Refining a minibinder against a Knr4/Smi1-like protein

A tyrosine on a helix, with a tryptophan on the loop beside it, marks the binding site considered here on the Knr4/Smi1-like domain-containing protein of Leptonema illini. All structures and binding effects below are inferred by computation, and none has been observed experimentally.

Target sequence: MSKSIDDIIKSIKQTKLFADRPIYSEERLQTIEKSIGFTFPEDYRSFVTRIEPELANFYFIDPHRSKKNADLVIFSRWNDDRFAFRKNGEIATILNDEETGHTWKNFTDWLLYVWGMSNRPVNPE

Starting binder, 63 residues: SAFAVEILRFDDFSVYLVFVEDGDDEYYLQVEVDNDGEATELGRIPADDNVRADVERIAEENR

Backbone model:
Amino acid sequence: MSKSIDDIIKSIKQTKLFADRPIYSEERLQTIEKSIGFTFPEDYRSFVTRIEPELANFYFIDPHRSKKNADLVIFSRWNDDRFAFRKNGEIATILNDEETGHTWKNFTDWLLYVWGMSNRPVNPE
Amino acid sequence: SAFAVEILRFDDFSVYLVFVEDGDDEYYLQVEVDNDGEATELGRIPADDNVRADVERIAEENR
């Protein structure tokens, strides 16, 4: 468990933008890993087993392989964008089943972006 | 010239989006800056209208 994931969880818990429950159990993650033949990175595992963020137009979704590029494992969406793990643990952005060329080195760096852009109250009016 | 907006602050580092214009390409660099001032690129995000509006709103809130 990286220090950065703990810091992000602490930051989220200082807001109301979360449910205090895991997105996935460890058992559920292991079932998905077996089903799709992919090992999730430890930072993703650490995060999704501890807290469920509640952000506008953003969702973690059950990981699954892209239909067009089976090397990509899609794990979340933000509006029409999908985000996927590459084999090497980088995070790729997908629109209409095609990579857009925007990537992050790992899940933690990607999560810092999502949280940084979304840790504001949803437009109140 | 670059325009930097802080989007997250932690005790030991902060995260910024930095506007970059490279020819016809406009994007934000996501950077982590530690307390010693060392910057590490974390990602790149196209500067579409929605991202720009969100970044400008955050910048205004930071003032």
């Amino acid at each position: 468990m990286s220090k950065s994931i703990d810091d992000i969880i602490k930051s989220i818990k200082q807001t109301k933008l979360f449910a205090d429950r895991p997105i996935y159990s460890e058992e559920r993650l292991q079932t998905i890993e077996k089903s799709i033949g992919f090992t999730f990175p430890e930072d993703y595992r650490s995060f999704v087993t501890r807290i469920e963020p509640e952000l506008a137009n953003f969702y973690f979704i059950d990981p699954h392989r892209s239909k067009k590029n089976a090397d990509l494992v899609i794990f979340s969406r933000w509006n029409d964008d999908r985000f996927a793990f590459r084999k090497n643990g980088e995070i790729a952005t997908i629109l209409n089943d095609e990579e857009t060329g925007h990537t992050w080195k790992n899940f933690t760096d990607w999560l810092l972006y999502v949280w940084g852009m979304s840790n504001r109250p949803v437009n109140p009016e | 010239s670059a325009f930097a907006v802080e989007i997250l602050r932690f005790d030991d580092f902060s995260v910024y989006l930095v506007f970059v214009e490279d020819g016809d390409d406009e994007y934000y660099l996501q950077v982590e800056v530690d307390n010693d001032g060392e910057a590490t690129e974390l990602g790149r995000i196209p500067a579409d209208d929605n991202v720009r509006a969100d970044v400008e709103r955050i910048a205004e809130e930071n003032r």

The binder lays its strands against the target's Tyr113 helix and Trp104 loop, while its own helix reaches target Met117 and Arg120. Each variant is made from the incumbent, the best design so far, and compared with it. Changed residues always belong to the binder, and the residues they touch to the target.

The first variant is F10M+P46E. Phe10, in a loop, rests on target Asp7, Ile8, Ser11 and Leu112, and Pro46, on strand 4, lies against His102. The pair is predicted to be beneficial and becomes the incumbent. Met10 keeps all but Leu112, while Glu46 hydrogen-bonds to the Gly101 backbone and, through its own backbone, to His102. Binder Arg44 gains a backbone pairing with Thr103, and binder Ile7 a backbone hydrogen bond to Arg120. Proline lacks an amide hydrogen, so replacing it may help the strand pair, though neither change is tested alone.

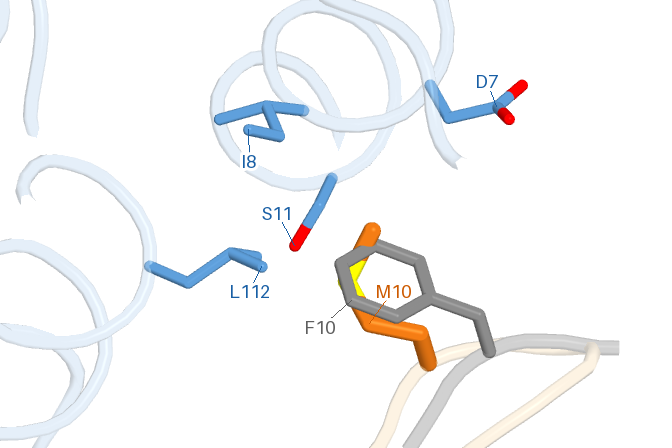
F10M beside target Asp7, Ile8, Ser11 and Leu112, with the old side chain gray, the new one orange and target residues blue. Here and below, any dashes link polar atoms that lie close in one sampled model; the discussion ignores those that don't recur across predictions.

R57Q alters a helix residue that only grazes target Met117 and Arg120. Predicted affinity is lower. Gln57 still brushes Arg120, but binder Ile7 loses its hydrogen bond to that residue, so the cost may be indirect.

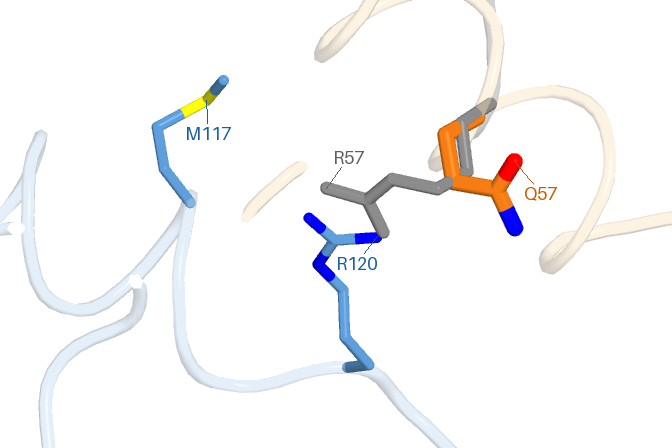
R57Q near target Met117 and Arg120.

L8W+M10K replaces Leu8, which sits on target Trp115 and Gly116, and Met10, which covers Asp7, Ile8 and Ser11. The combination is predicted to be severely damaging, and no reliable binding arrangement emerges. Tryptophan may be too bulky, or lysine's charge unwelcome near Ile8; the two effects cannot be separated.

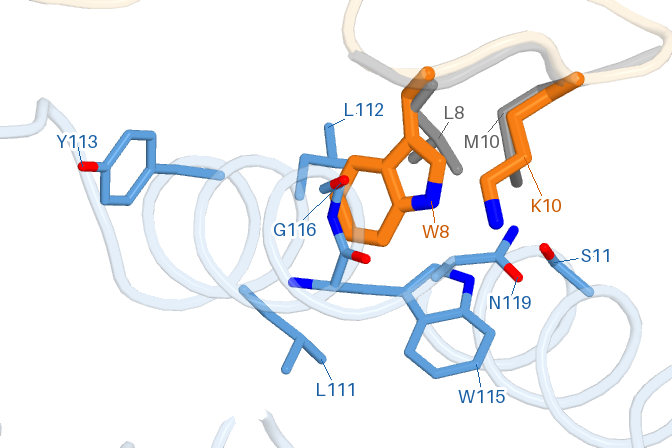
L8W+M10K laid onto the earlier design's pose, near target Ser11, Leu112, Trp115 and Gly116.

L42H changes a strand 4 residue that pairs its backbone with target Lys105 and leans on Asp109. It comes out ahead in the prediction and is kept. His42 retains both contacts and hydrogen-bonds to Lys3, while binder Leu8 gains Leu112. A large nonpolar side chain may be a poor match for these charged surroundings.

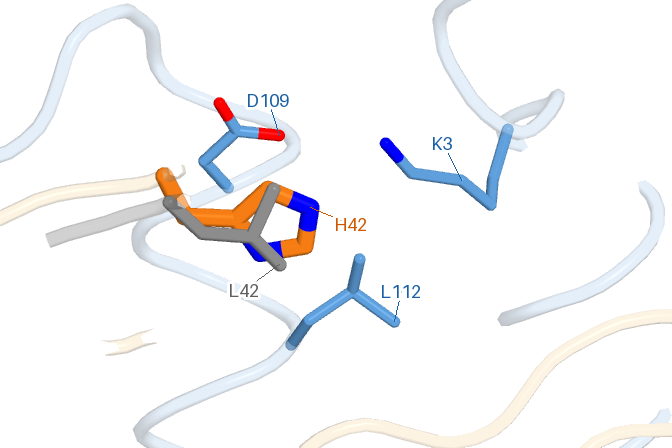
L42H with target Lys3, Asp109 and Leu112.

Asp54, on the binder's helix, lies against target Met117. With D54L, predicted affinity falls sharply. Leu54 keeps Met117 and reaches Trp78, and binder His42 gains a hydrogen bond to Asp109. The contacts do not explain the loss, and they show that touching more of the target need not help.

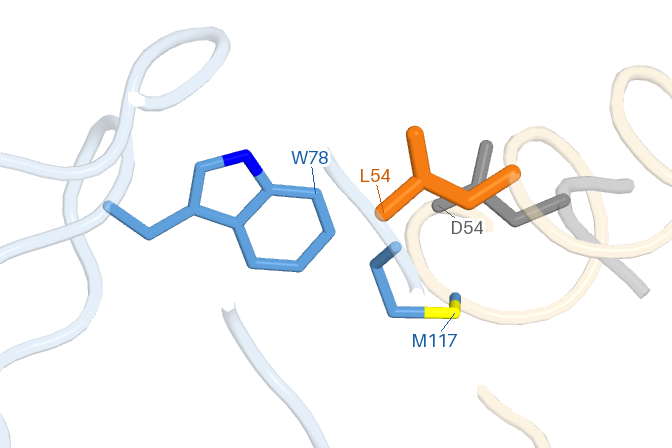
D54L beside target Trp78 and Met117.

E41M+E46D changes strand 4 at Glu41, whose backbone hydrogen-bonds to target Lys105, and at Glu46, which engages Gly101 and His102. The variant is predicted to be strongly deleterious. Its placement on the target is uncertain. The shorter aspartate might fail to reach Gly101, but Met41 could equally be responsible.

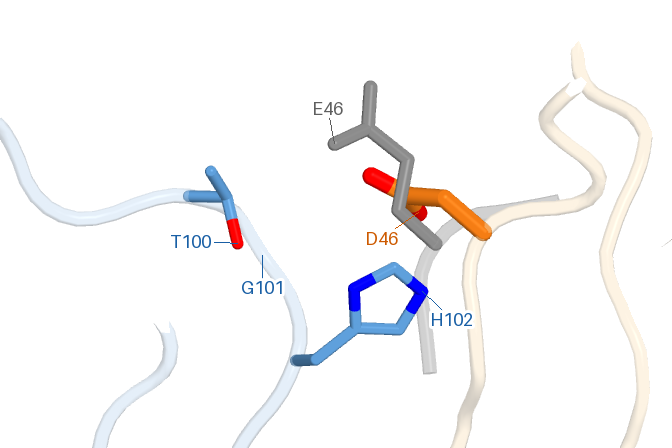
E46D with target Thr100, Gly101 and His102.

In E32V+I58F, the residues replaced are Glu32, which forms a salt bridge from strand 3 to target Lys3, and Ile58, which packs from the helix against Met117 and Arg120. This pair comes out far behind in the prediction. Val32 only skims Leu112. Phe58 keeps both partners, but binder Asp54 loses Met117 and binder Ile7 loses its bond to Arg120, suggesting that the ring may crowd this corner.

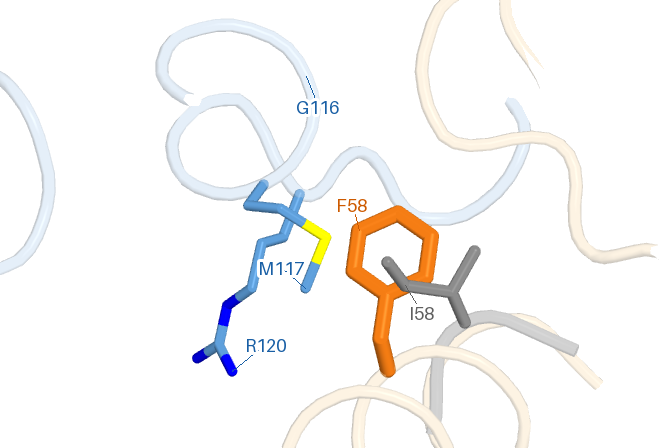
I58F against target Gly116, Met117 and Arg120.

E32I alone also replaces the glutamate paired with target Lys3. Predicted affinity rises, giving a new incumbent. Ile32 lightly touches Met1, Asp109 and Leu112, while binder Val15 settles on Leu112 and binder His42 hydrogen-bonds to Asp109. Removing a negative charge near Asp109 may be worth more than the salt bridge. Since valine resembles isoleucine, this casts suspicion on Phe58 in the previous variant, without proving it responsible.

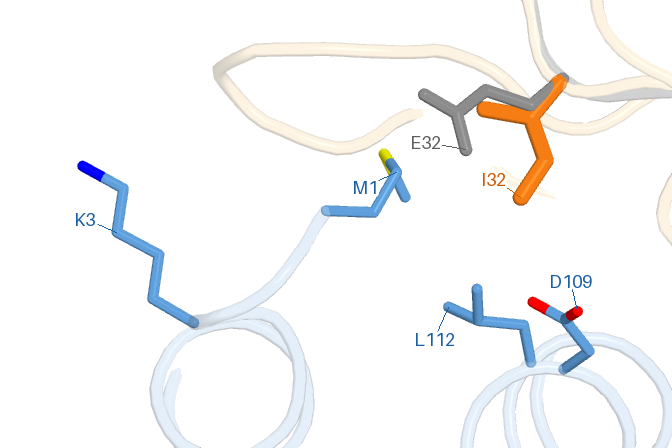
E32I among target Met1, Lys3, Asp109 and Leu112.

I7Q changes the strand 1 residue that packs on target Tyr113, Gly116 and Met117 and bonds through its backbone to Arg120. Predicted affinity is much lower, and the model finds no dependable way to seat the binder. A polar amide probably pays too high a price for leaving water on this nonpolar patch.

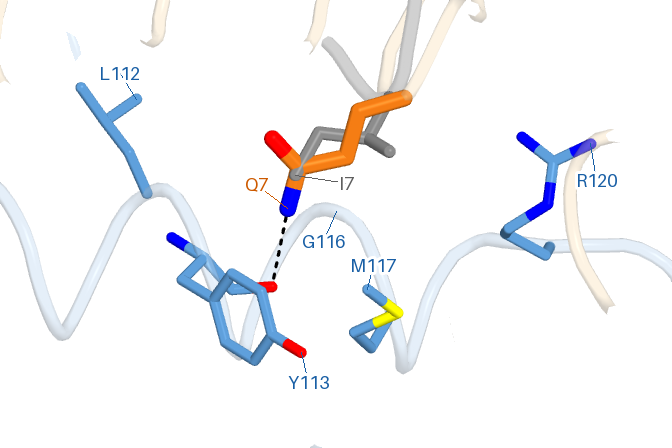
I7Q with target Tyr113, Gly116, Met117 and Arg120.

M10V+V15I involves Met10, over target Asp7, Ile8 and Ser11, and Val15, which meets Leu112 from strand 2. The result is predicted to be highly damaging. With no trustworthy complex to inspect, either lost reach at position 10 or extra bulk at position 15 remains plausible.

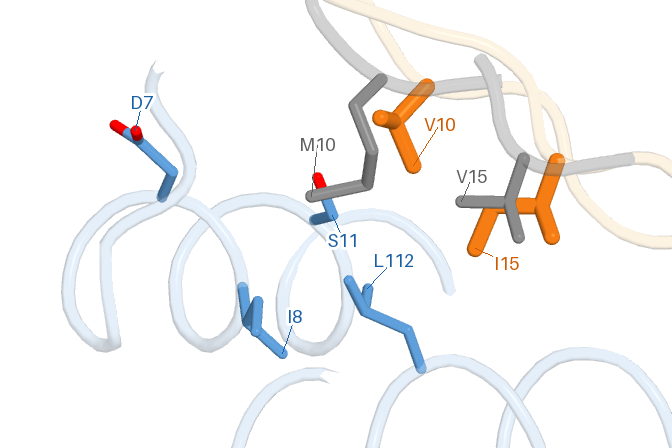
M10V+V15I near target Asp7, Ile8, Ser11 and Leu112.

H42A trims a residue that pairs with the target's Lys105 backbone and both packs on and hydrogen-bonds to Asp109. It is predicted to be neutral, and the incumbent keeps histidine. Ala42 preserves the pairing and packing without the side-chain hydrogen bond. The earlier gain may therefore owe more to removing leucine than to adding histidine.

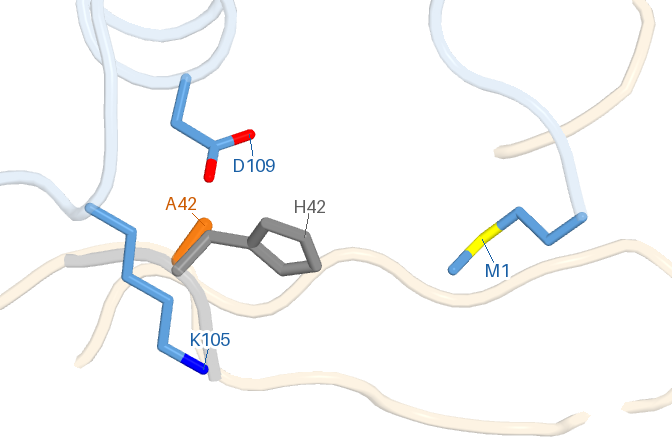
H42A beside target Lys105 and Asp109.

Q30L+N62Q replaces Gln30, which hydrogen-bonds from strand 3 to target Trp104 and the Asp109 backbone while packing on Tyr113, and Asn62, which just reaches Arg120. Predicted affinity falls steeply. Leu30 lies against Asp109 and Tyr113 but cannot make those hydrogen bonds, and Gln62 has no persistent contact. Leaving the target's polar groups unpartnered is the likelier cause, although it is not isolated.

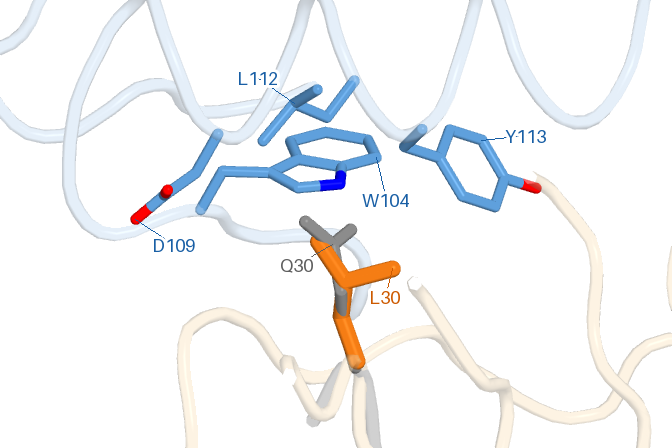
Q30L with target Trp104, Asp109 and Tyr113.

R44I+I45V changes neighbors on strand 4: Arg44 pairs its backbone with target Thr103, and Ile45 packs on His102, Trp104 and Tyr113. The pair is predicted to be advantageous and is carried forward. Ile44 keeps the pairing, and Val45 gives up only His102, while binder Leu17 gains Met117 and binder Glu46 gains Thr100. Isoleucine favors strand geometry, and the smaller valine may allow closer seating; either could contribute.

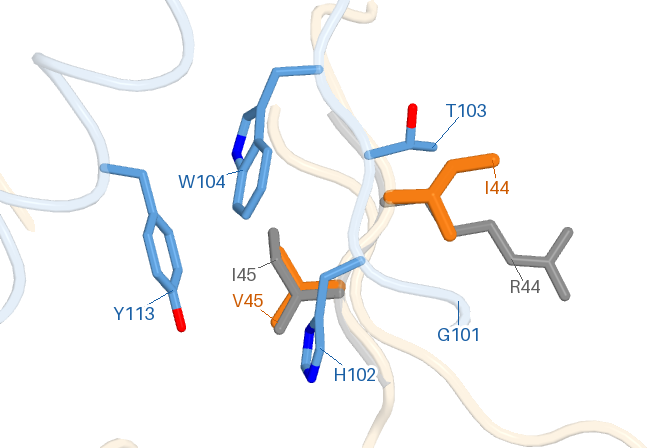
R44I+I45V along target His102, Thr103, Trp104 and Tyr113.

M10N+D11E alters the loop where Met10 covers target Asp7, Ile8 and Ser11 and Asp11 forms a salt bridge with Lys10. It comes out behind in the prediction. Glu11 keeps the bridge, but Asn10 makes only glancing contact with Asp7 and Ser11, and binder Leu8 loses Leu112. Reduced nonpolar packing seems the more likely explanation.

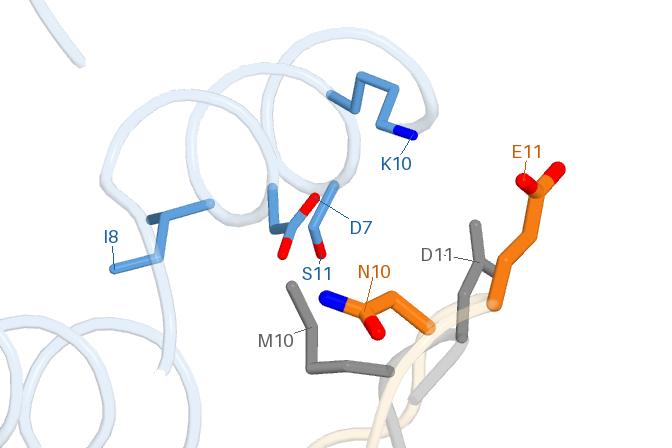
M10N+D11E with target Asp7, Ile8, Lys10 and Ser11.

F13Y adds a hydroxyl to a strand 2 ring resting on target Leu112. It is predicted to be tolerated, with no clear gain, so phenylalanine stays. Tyr13 keeps Leu112 and adds Lys3, while binder Leu17 loses Met117. The shared ring probably supplies what matters.

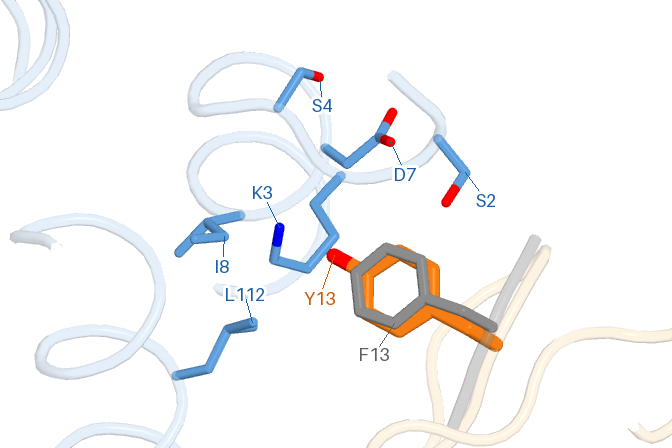
F13Y near target Lys3 and Leu112.

I7V shortens the side chain lying across target Tyr113, Gly116 and Met117. It is predicted to be deleterious. Val7 retains Met117 and the backbone bond to Arg120 but no longer packs on Tyr113 or Gly116. Taken with the glutamine result, this suggests that the position needs both nonpolar character and sufficient size.

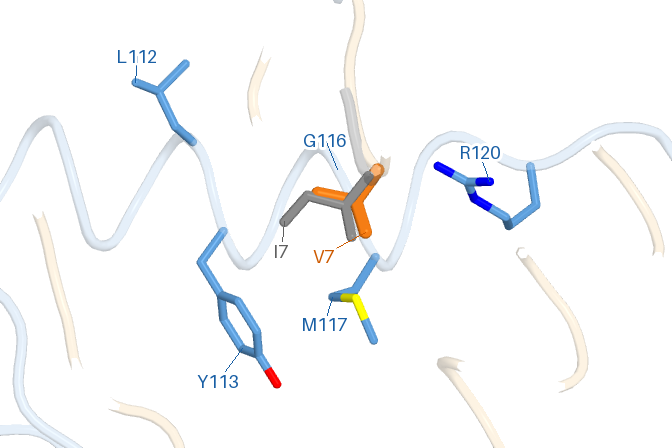
I7V with target Tyr113, Gly116, Met117 and Arg120.

The best design overall carries F10M+E32I+L42H+R44I+I45V+P46E. Its predicted affinity is much higher than that of the start, and its interface is modelled with confidence.

Final sequence: SAFAVEILRMDDFSVYLVFVEDGDDEYYLQVIVDNDGEATEHGIVEADDNVRADVERIAEENR

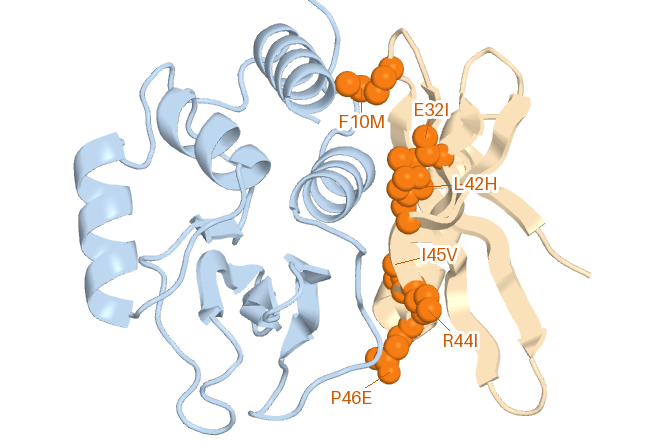
The whole final complex, with the target pale blue, the binder pale orange and side chains that differ from the start as orange spheres.

For this target, the predictions favor nonpolar coverage of the helix running through Leu112, Tyr113, Gly116 and Met117. Isoleucine at binder position 7 has the clearest support, with Leu8, Val15, Leu17, Val45 and Ile58 around it and either tested aromatic at 13. Position 10 appears to suit a long nonpolar side chain, and isoleucine is preferred to glutamate at 32.

The predictions also favor a binder strand that pairs through positions 42 and 44 with target Lys105 and Thr103, with histidine or alanine at 42 and, in the best design, glutamate at 46. Gln30 appears worth keeping for its hydrogen bonds to target Trp104 and Asp109, as do Asp54 and Arg57 on the binder's helix. Polar or smaller residues at 7, leucine at 42 or 54, and glutamine at 57 are disfavored. Extra bulk at 8, 15 or 58 and short or charged residues at 10 also warrant caution, though that evidence comes only from combined changes.